The target was the toxin HigB-2 from Enterobacterales, in a sequence that may represent a single domain, and the binder was a nanobody of 123 residues.

Target sequence: MLFIETEIFTEDVQKLLTDDEFSRFQFFLALNPDYGEVIPETGGLRKVRWVSGGKGKRAGVRVIYFHQVKHYEIRLLLIYRKCSGQVILATVLQ

Starting design: QWQLVESGGGLVQAGGSLRLSCTASGFTVSNYFMGWYRQTAGNEREWVAFILTDSILLYADSVKGRFTISRDNAKNTVYLQMNSLKPEDTAVYYCAAGDDLDELVKQADEVYWGQGTPVTVSS

The predicted pose of the binder on its target:
């Protein structure tokens, strides 16, 4: 399985996961490439939630990716955490 | 209070162009996924374009190649440039904000909405 990253994914994964956590994620996704739920009407983009550290339902990261079945490729587009509107507003006001 | 205010809608001839603007207050647009949707009378609202980052833009198939989403962070504003307009593009256009792509696609309750700006494309 070949993993192809966007530039923004490469930058953001370093901020959100340790190298070990990212390696575990890649190994899991290589064995389960269709695990992420298809986002309707997006041409086959998938979203997967990946929990590192076993915290609550907003503690994990989300990864948007595309599984190109014919080429055995996973294209990693974006990694992020959900924002809280209240948390974001407090940060902006500082 | 969060507020999204759309502008730039109006009447245009088929083949023409319009640029819609969506100015946010109470939050910073670059901290959220931003999107444009449209709705015709009697139909469900459908997404048109999303901007997830400045480099990751999504378009509905019906507008791909004709519409461009962008943002200006200094003005806290998201744009929809609509070119080669067709009568079927006639709708009320809505700006929206969310922090999760699947929530935006399914129009979950967590999505924040503007009031809409009407666009009419005449033949």
């Amino acid at each position: 399985m070949l993993f192809i990253e966007t530039e923004i994914f490469t930058e953001d994964v370093q901020k959100l996961l340790t190298d070990d956590e990212f390696s575990r994620f890649q190994f899991f996704l290589a064995l389960n490439p269709d695990y992420g739920e298809v986002i309707p009407e997006t041409g086959g983009l998938r979203k997967v939630r990946w929990v590192s550290g076993g915290k609550g339902k907003r503690a994990g990261v989300r990864v948007i990716y595309f599984h190109q079945v014919k080429h055995y490729e996973i294209r990693l587009l974006l990694i992020y955490r959900k924002c809280s509107g209240q948390v974001i507003l407090a940060t902006v006001l500082q | 209070q969060w507020q999204l205010v759309e502008s730039g809608g109006g009447l245009v001839q088929a083949g023409g162009s319009l640029r819609l603007s969506c100015t946010a207050s109470g939050f910073t647009v670059s901290n959220y996924f931003m999107g444009w949707y449209r709705q015709t009378a009697g139909n469900e609202r459908e997404w048109v374009a999303f901007i997830l980052t400045d480099s990751i833009l999504l378009y509905a198939d019906s507008v791909k190649g004709r519409f461009t989403i962008s943002r200006d962070n200094a003005k806290n504003t998201v744009y929809l440039q609509m070119n080669s307009l067709k009568p079927e593009d006639t709708a009320v256009y809505y700006c929206a904000a969310g922090d999760d792509l699947d929530e935006l696609v399914k129009q979950a309750d967590e999505v924040y909405w503007g009031q809409g700006t009407p666009v009419t494309v005449s033949s």

The site spanned target strands (including Lys47, Arg62, Ile64, Leu78, Tyr80, Lys82, Gln86 and Val87), loop residues such as Ile39 to Thr42, and the helical residues Ile8 and Val92. All structures and outcomes were computed predictions, which experiments might not bear out. Each mutant was made from the best nanobody so far, termed the baseline, and compared with it. Residues are numbered sequentially along each chain.

Tyr32Asn, in CDR1, was predicted to weaken binding greatly. The tyrosine had lain loosely against target Cys83, Ser84, Gly85 and Ile88, whereas asparagine held no lasting contact and the nanobody shifted. The ring may have helped to seat the binder despite its light contacts.

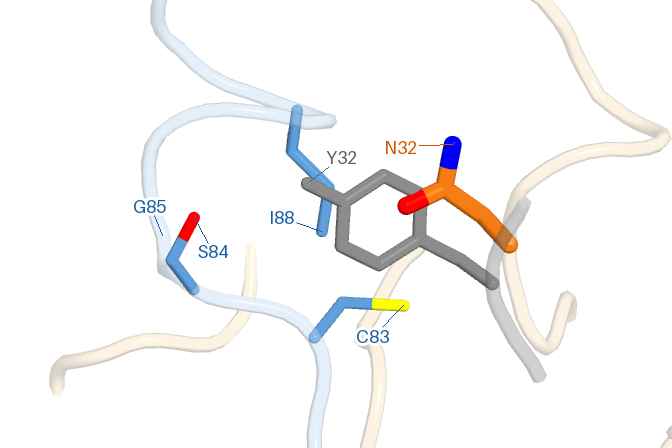
Tyr32Asn near target Cys83, Ser84, Gly85 and Ile88, with the old side chain gray, the new one orange and target residues blue. Each close-up shows one of several predicted models, with close polar atoms joined by dashes; the text follows the consensus of the predictions, so the two can differ.

Thr53Ala, in CDR2, amounted to an upgrade in modelled binding. Both side chains only grazed target Ile8 and Leu78, with alanine also approaching Leu89, while binder Ile56 moved its packing from target Leu78 to Thr6. A small side chain without a hydroxyl perhaps suited these nonpolar surroundings better. This mutant became the baseline.

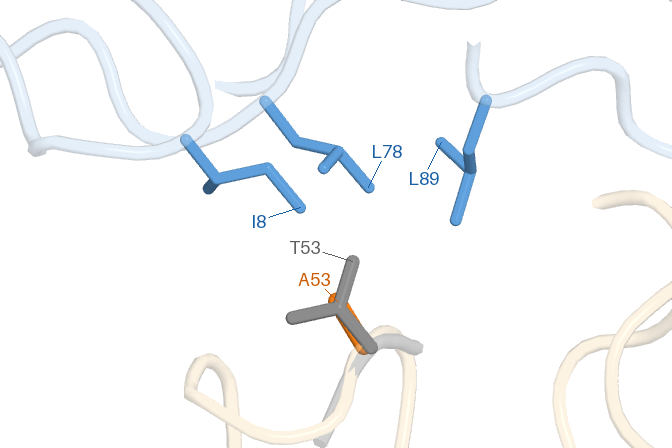
Thr53Ala with target Ile8, Leu78 and Leu89.

The predictions placed Asp100Leu, in CDR3, far below the baseline. The aspartate had formed salt bridges with target Lys47, Arg62 and Lys82 and a hydrogen bond to Tyr80. Leucine can supply neither kind of interaction, which probably explains why no reliable binding arrangement emerged.

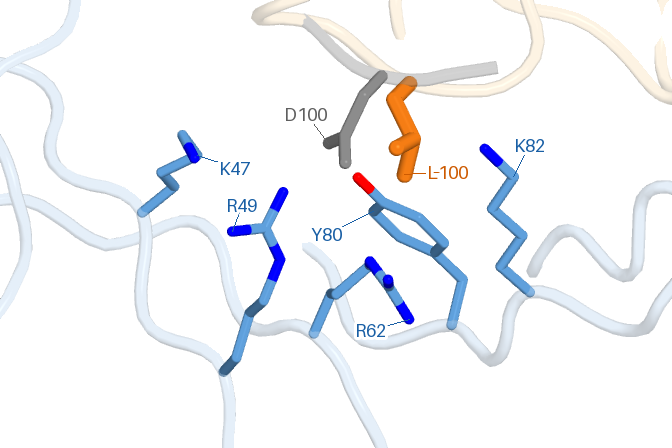
Asp100Leu with target Lys47, Arg62, Tyr80 and Lys82.

With Asp100Gln in place, the binder was expected to underperform the baseline. Glutamine hydrogen-bonded to target Lys47 and Tyr80, but the salt bridges were gone. The loss was milder than with leucine, suggesting that a neutral polar group could partly stand in for a carboxylate.

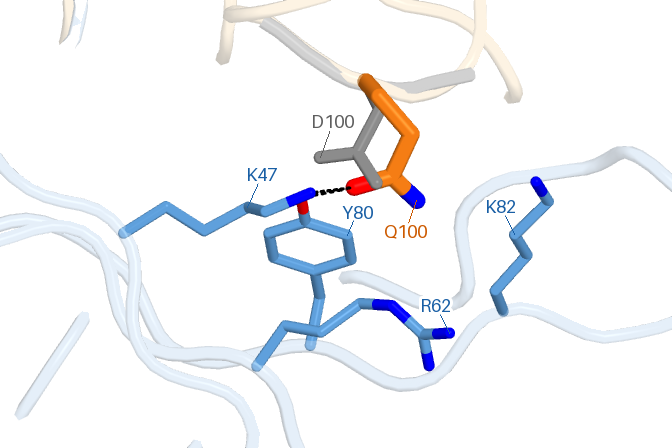
Asp100Gln with target Lys47, Arg62, Tyr80 and Lys82.

For the CDR1 mutant Asn31Met, computed binding was about the same, and the mutation was not retained. A backbone-to-backbone hydrogen bond with target Val87 gave way to glancing contacts with target Gln86, Val87, Ile88, Val92 and Leu93. These may have offset the lost bond.

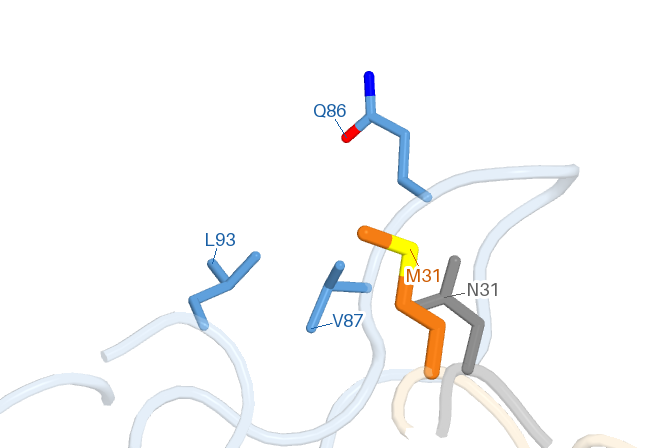
Asn31Met with target Gln86, Val87 and Leu93.

Owing to Gly98Tyr, in CDR3, the modelled complex weakened sharply. Glycine had only brushed target Val87, and the mutant could not be positioned with confidence. So slight a contact did not explain the loss; the loop may have lacked room for a ring or needed the backbone freedom of glycine.

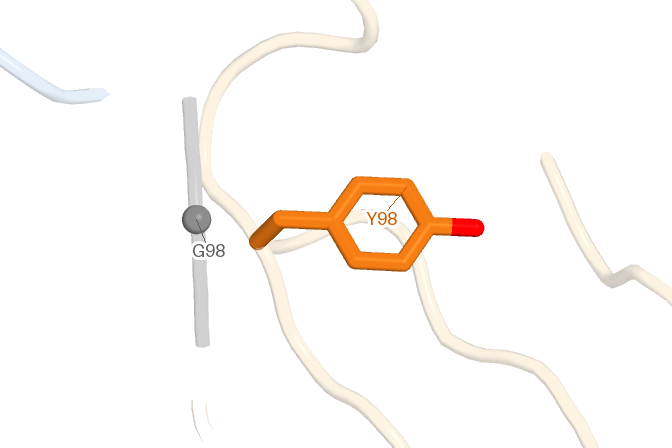
Gly98Tyr, with no target residue near enough to be drawn.

Phe33Tyr, in CDR1, severely reduced predicted binding. Phenylalanine had rested on target Leu78, Tyr80 and Val87, whereas the mutant had no dependable placement. As the two side chains differ only by a hydroxyl, the likely cause was the crowding or burial of a polar group on a hydrophobic surface.

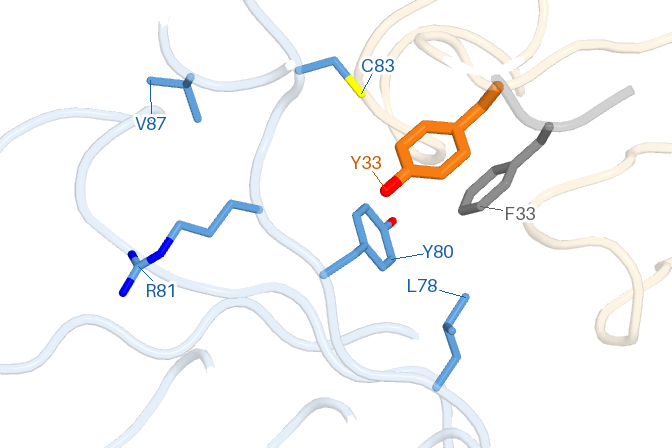
Phe33Tyr with target Leu78, Tyr80 and Val87.

Tyr32Gly represented a large downgrade in computed binding. In this baseline the tyrosine packed against target Gly85 and Gln86, while glycine made no stable contact. The nanobody moved, and its Asn31 and Phe33 both lost their hold on target Val87, which new contacts elsewhere did not make good. The ring thus appeared to support its CDR1 neighbours.

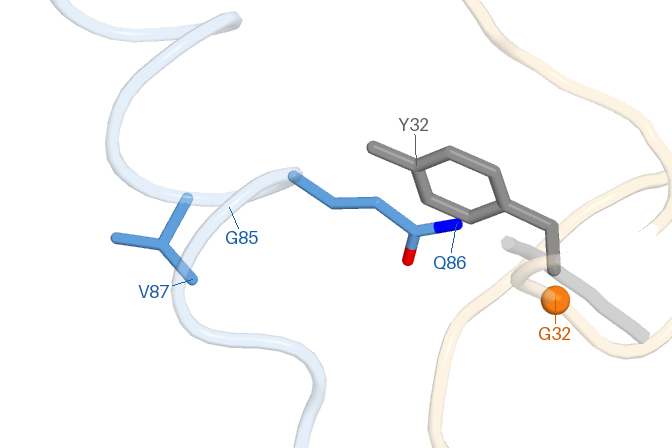
Tyr32Gly with target Gly85, Gln86 and Val87.

Modelling placed Asp99Ala, in CDR3, above the baseline. Alanine kept the packing against target Lys82 and Gly85 and added Gln86, although binder positions 99 and 100 both lost their salt bridges to that lysine. The contacts did not clearly explain the gain, but implied that charge at position 99 was dispensable. The baseline now carried Thr53Ala + Asp99Ala.

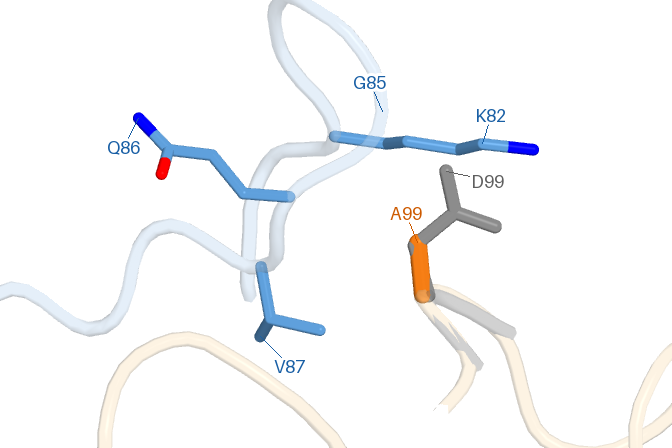
Asp99Ala with target Lys82, Gly85 and Gln86.

With Tyr32Thr, the binder fell far short of the baseline in predicted binding. Threonine did not replace the ring's contact with target Gln86, and as the nanobody shifted, its Ile56 left target Thr6 and Ile8 for Leu77. Asparagine, glycine and threonine had all displaced the binder, pointing to a need for bulk at this position.

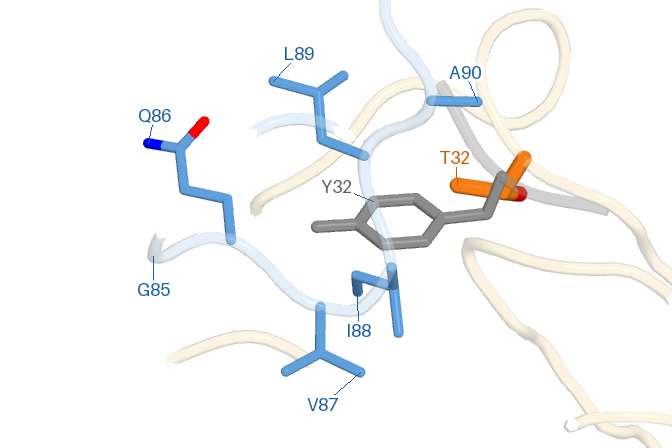
Tyr32Thr with target Gly85, Gln86, Val87 and Ile88.

For Ala53Tyr + Leu101Ile, in CDR2 and CDR3, the interface was predicted to bind far worse. The tyrosine packed against target Leu78, which alanine had only skimmed, and the isoleucine kept the contact with target Ile39 but lost Ile64. The binder also shifted, releasing target Val87 from CDR1. Either bulk at position 53 or altered branching at position 101 could have been responsible.

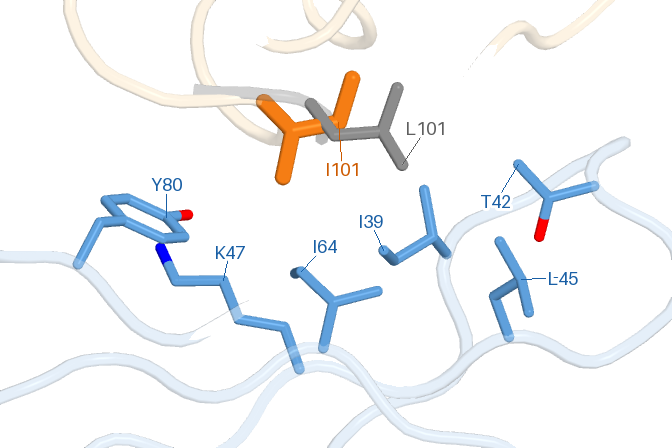
Leu101Ile with target Ile39, Thr42, Leu45 and Ile64.

After Ser30Phe + Ile56Val, in CDR1 and CDR2, the modelled complex remained about as strong as before. Phenylalanine settled against target Val92, which serine had scarcely reached, while valine traded packing on target Thr6 and Ile8 for faint contacts with Ile8 and Leu77. A gain and a loss may have cancelled, and neither mutation was carried forward.

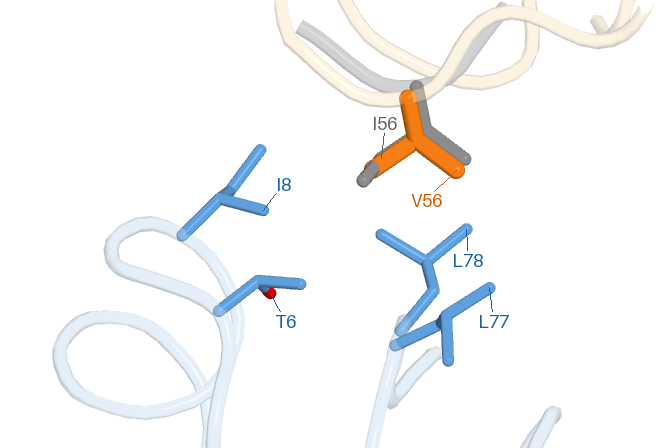
Ile56Val with target Thr6, Ile8 and Leu77.

Asp102Phe, in CDR3, lowered predicted affinity. The aspartate had lain against target Ile39 and paired with Lys47; the ring instead covered target Glu37, Ile39 and Pro40. Binder Asp100 also lost its salt bridge to target Arg62 and its hydrogen bond to Tyr80. The extra packing apparently could not repay the damage to this polar network.

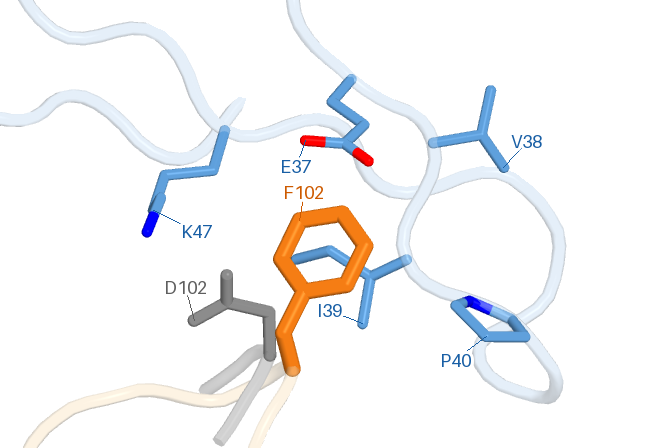
Asp102Phe with target Glu37, Ile39, Pro40 and Lys47.

Ala99Asp + Asp100Glu counted as an upgrade in predicted binding and became the baseline. The restored aspartate gave up packing on target Gly85 and Gln86 and regained its salt bridge with Lys82. Glutamate kept the bonds to target Lys47, Arg62 and Tyr80 and added a salt bridge to Lys82, which binder Glu103 ceased to engage. Because the earlier baseline with aspartate at both positions had already been surpassed, the gain could be traced to the glutamate, whose longer reach plausibly fitted the basic cluster better.

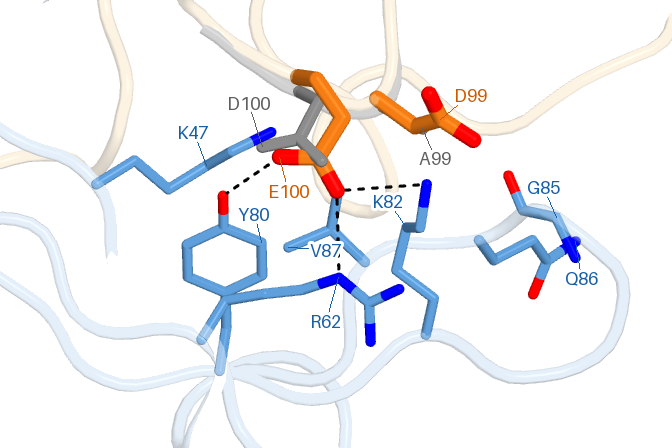
Ala99Asp + Asp100Glu with target Lys47, Arg62, Tyr80 and Lys82.

The calculations ranked Asp99Glu + Leu101Ile below the baseline. The new glutamate kept the salt bridge to target Lys82 and added a hydrogen bond to the backbone of Gln86, and isoleucine still met target Ile39 and Ile64. However, binder Glu100 lost its salt bridge to target Lys82, and binder Asn31 its contacts with target Gln86. These indirect losses may have mattered, but could not be assigned to either mutation.

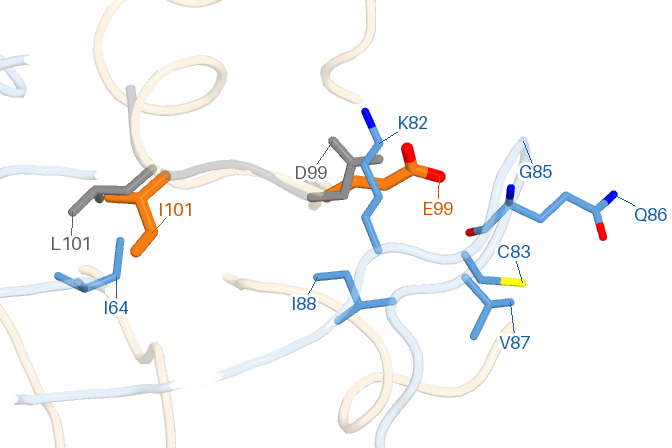
Asp99Glu + Leu101Ile with target Ile64, Lys82 and Gln86.

With Ile56Arg + Asp99Leu in place, the binder was predicted to underperform the baseline by a wide margin. Arginine kept the contact with target Ile8, lost Thr6 and formed salt bridges with Glu11 and Asp12, while leucine left target Lys82 for Ile88 and Leu89. The nanobody sat in a different orientation, so these new contacts probably came at the expense of the original fit.

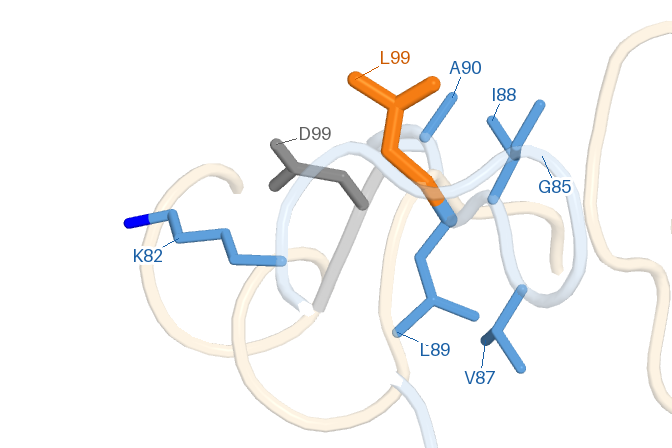
Asp99Leu with target Lys82, Ile88 and Leu89.

For Leu101Phe, the modelled interface bound much more weakly. Leucine had spanned target Ile39 and Ile64, whereas phenylalanine lay against Ile39 and Thr42. Hydrogen bonds from binder Asn31 to target Gln86 and from framework Trp47 to target Glu41 also disappeared. The ring seemed too large for the space that leucine had filled.

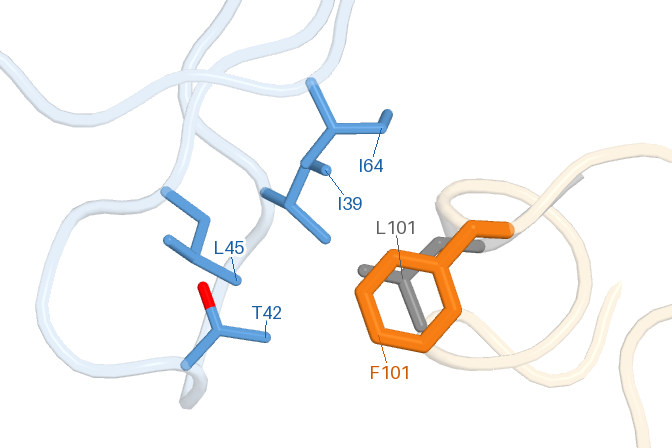
Leu101Phe with target Ile39, Thr42 and Ile64.

Owing to Glu100Asp + Lys106Arg, both in CDR3, the complex was expected to weaken. Aspartate made the same kinds of contact as glutamate, and neither residue at position 106 engaged the target steadily. Despite some gains elsewhere, binder Asn31 and Trp47 lost their hydrogen bonds to target Gln86 and Glu41, respectively. This agreed with a preference for glutamate at position 100, although the arginine may have contributed.

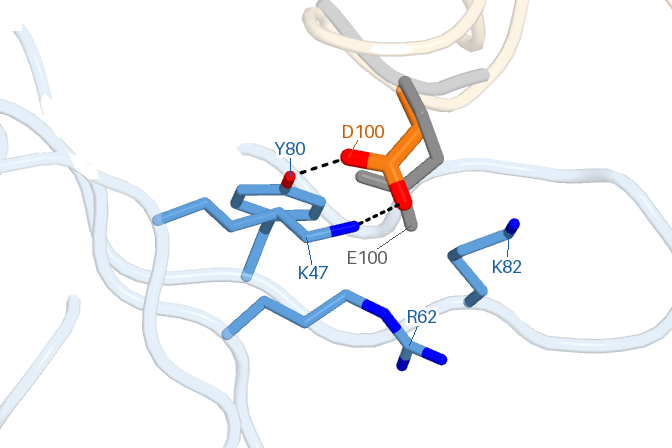
Glu100Asp with target Lys47, Arg62, Tyr80 and Lys82.

Asn31Val + Leu52Tyr, in CDR1 and CDR2, greatly weakened computed binding. Asparagine had hydrogen-bonded to target Gln86 and the backbone of Val87, and leucine had lightly touched target Ile64, Leu78 and Leu89. The mutant yielded no trustworthy bound structure. Loss of the amide, crowding by the tyrosine, or both could have been the cause.

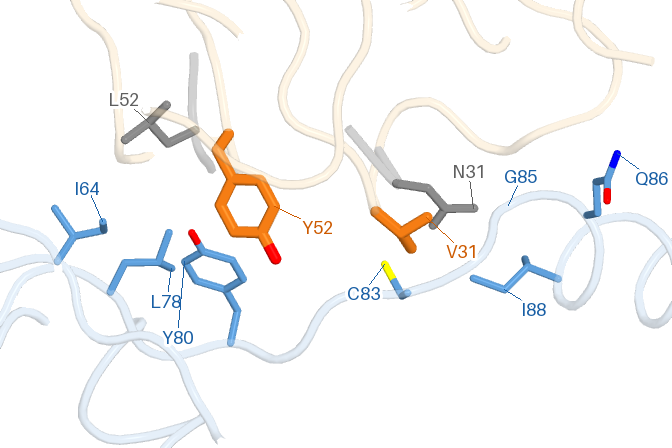
Asn31Val + Leu52Tyr with target Ile64, Leu78 and Gln86.

The best design overall carried Thr53Ala + Asp100Glu, position 99 having returned to aspartate, and its predicted binding was far better than that of the starting design.

Final design: QWQLVESGGGLVQAGGSLRLSCTASGFTVSNYFMGWYRQTAGNEREWVAFILADSILLYADSVKGRFTISRDNAKNTVYLQMNSLKPEDTAVYYCAAGDELDELVKQADEVYWGQGTPVTVSS

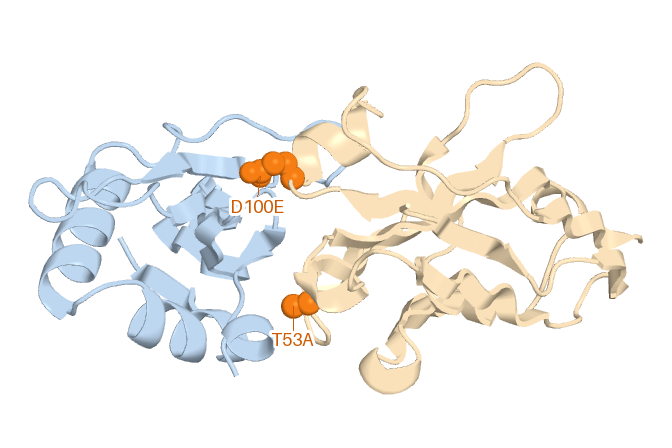
The final complex, with the target pale blue, the binder pale orange and the side chains that differ from the start as orange spheres.

Taken together, the predictions favored a binder that met the basic cluster of target Lys47, Arg62 and Lys82 with an acidic CDR3. Glutamate served best at binder position 100, supported by aspartate at 102, whereas position 99 accepted alanine as well as aspartate. Beside these charges, the preferred contacts were closely fitted and largely nonpolar: binder Leu101 on target Ile39 and Ile64, binder Phe33 on target Leu78, Tyr80 and Val87, and binder Tyr32 against target Gln86. Small residues were favored at binder positions 53 and 98, while positions 30, 31 and 56 tolerated some variation.

The predictions argued against removing the charge at binder position 100 or 102, shrinking position 32, adding a hydroxyl at 33, or placing an aromatic ring at 98 or 101. Tyrosine at 52 or 53, arginine at 56, leucine at 99 and isoleucine at 101 were also disfavored, though less certainly, since each was examined only alongside another mutation.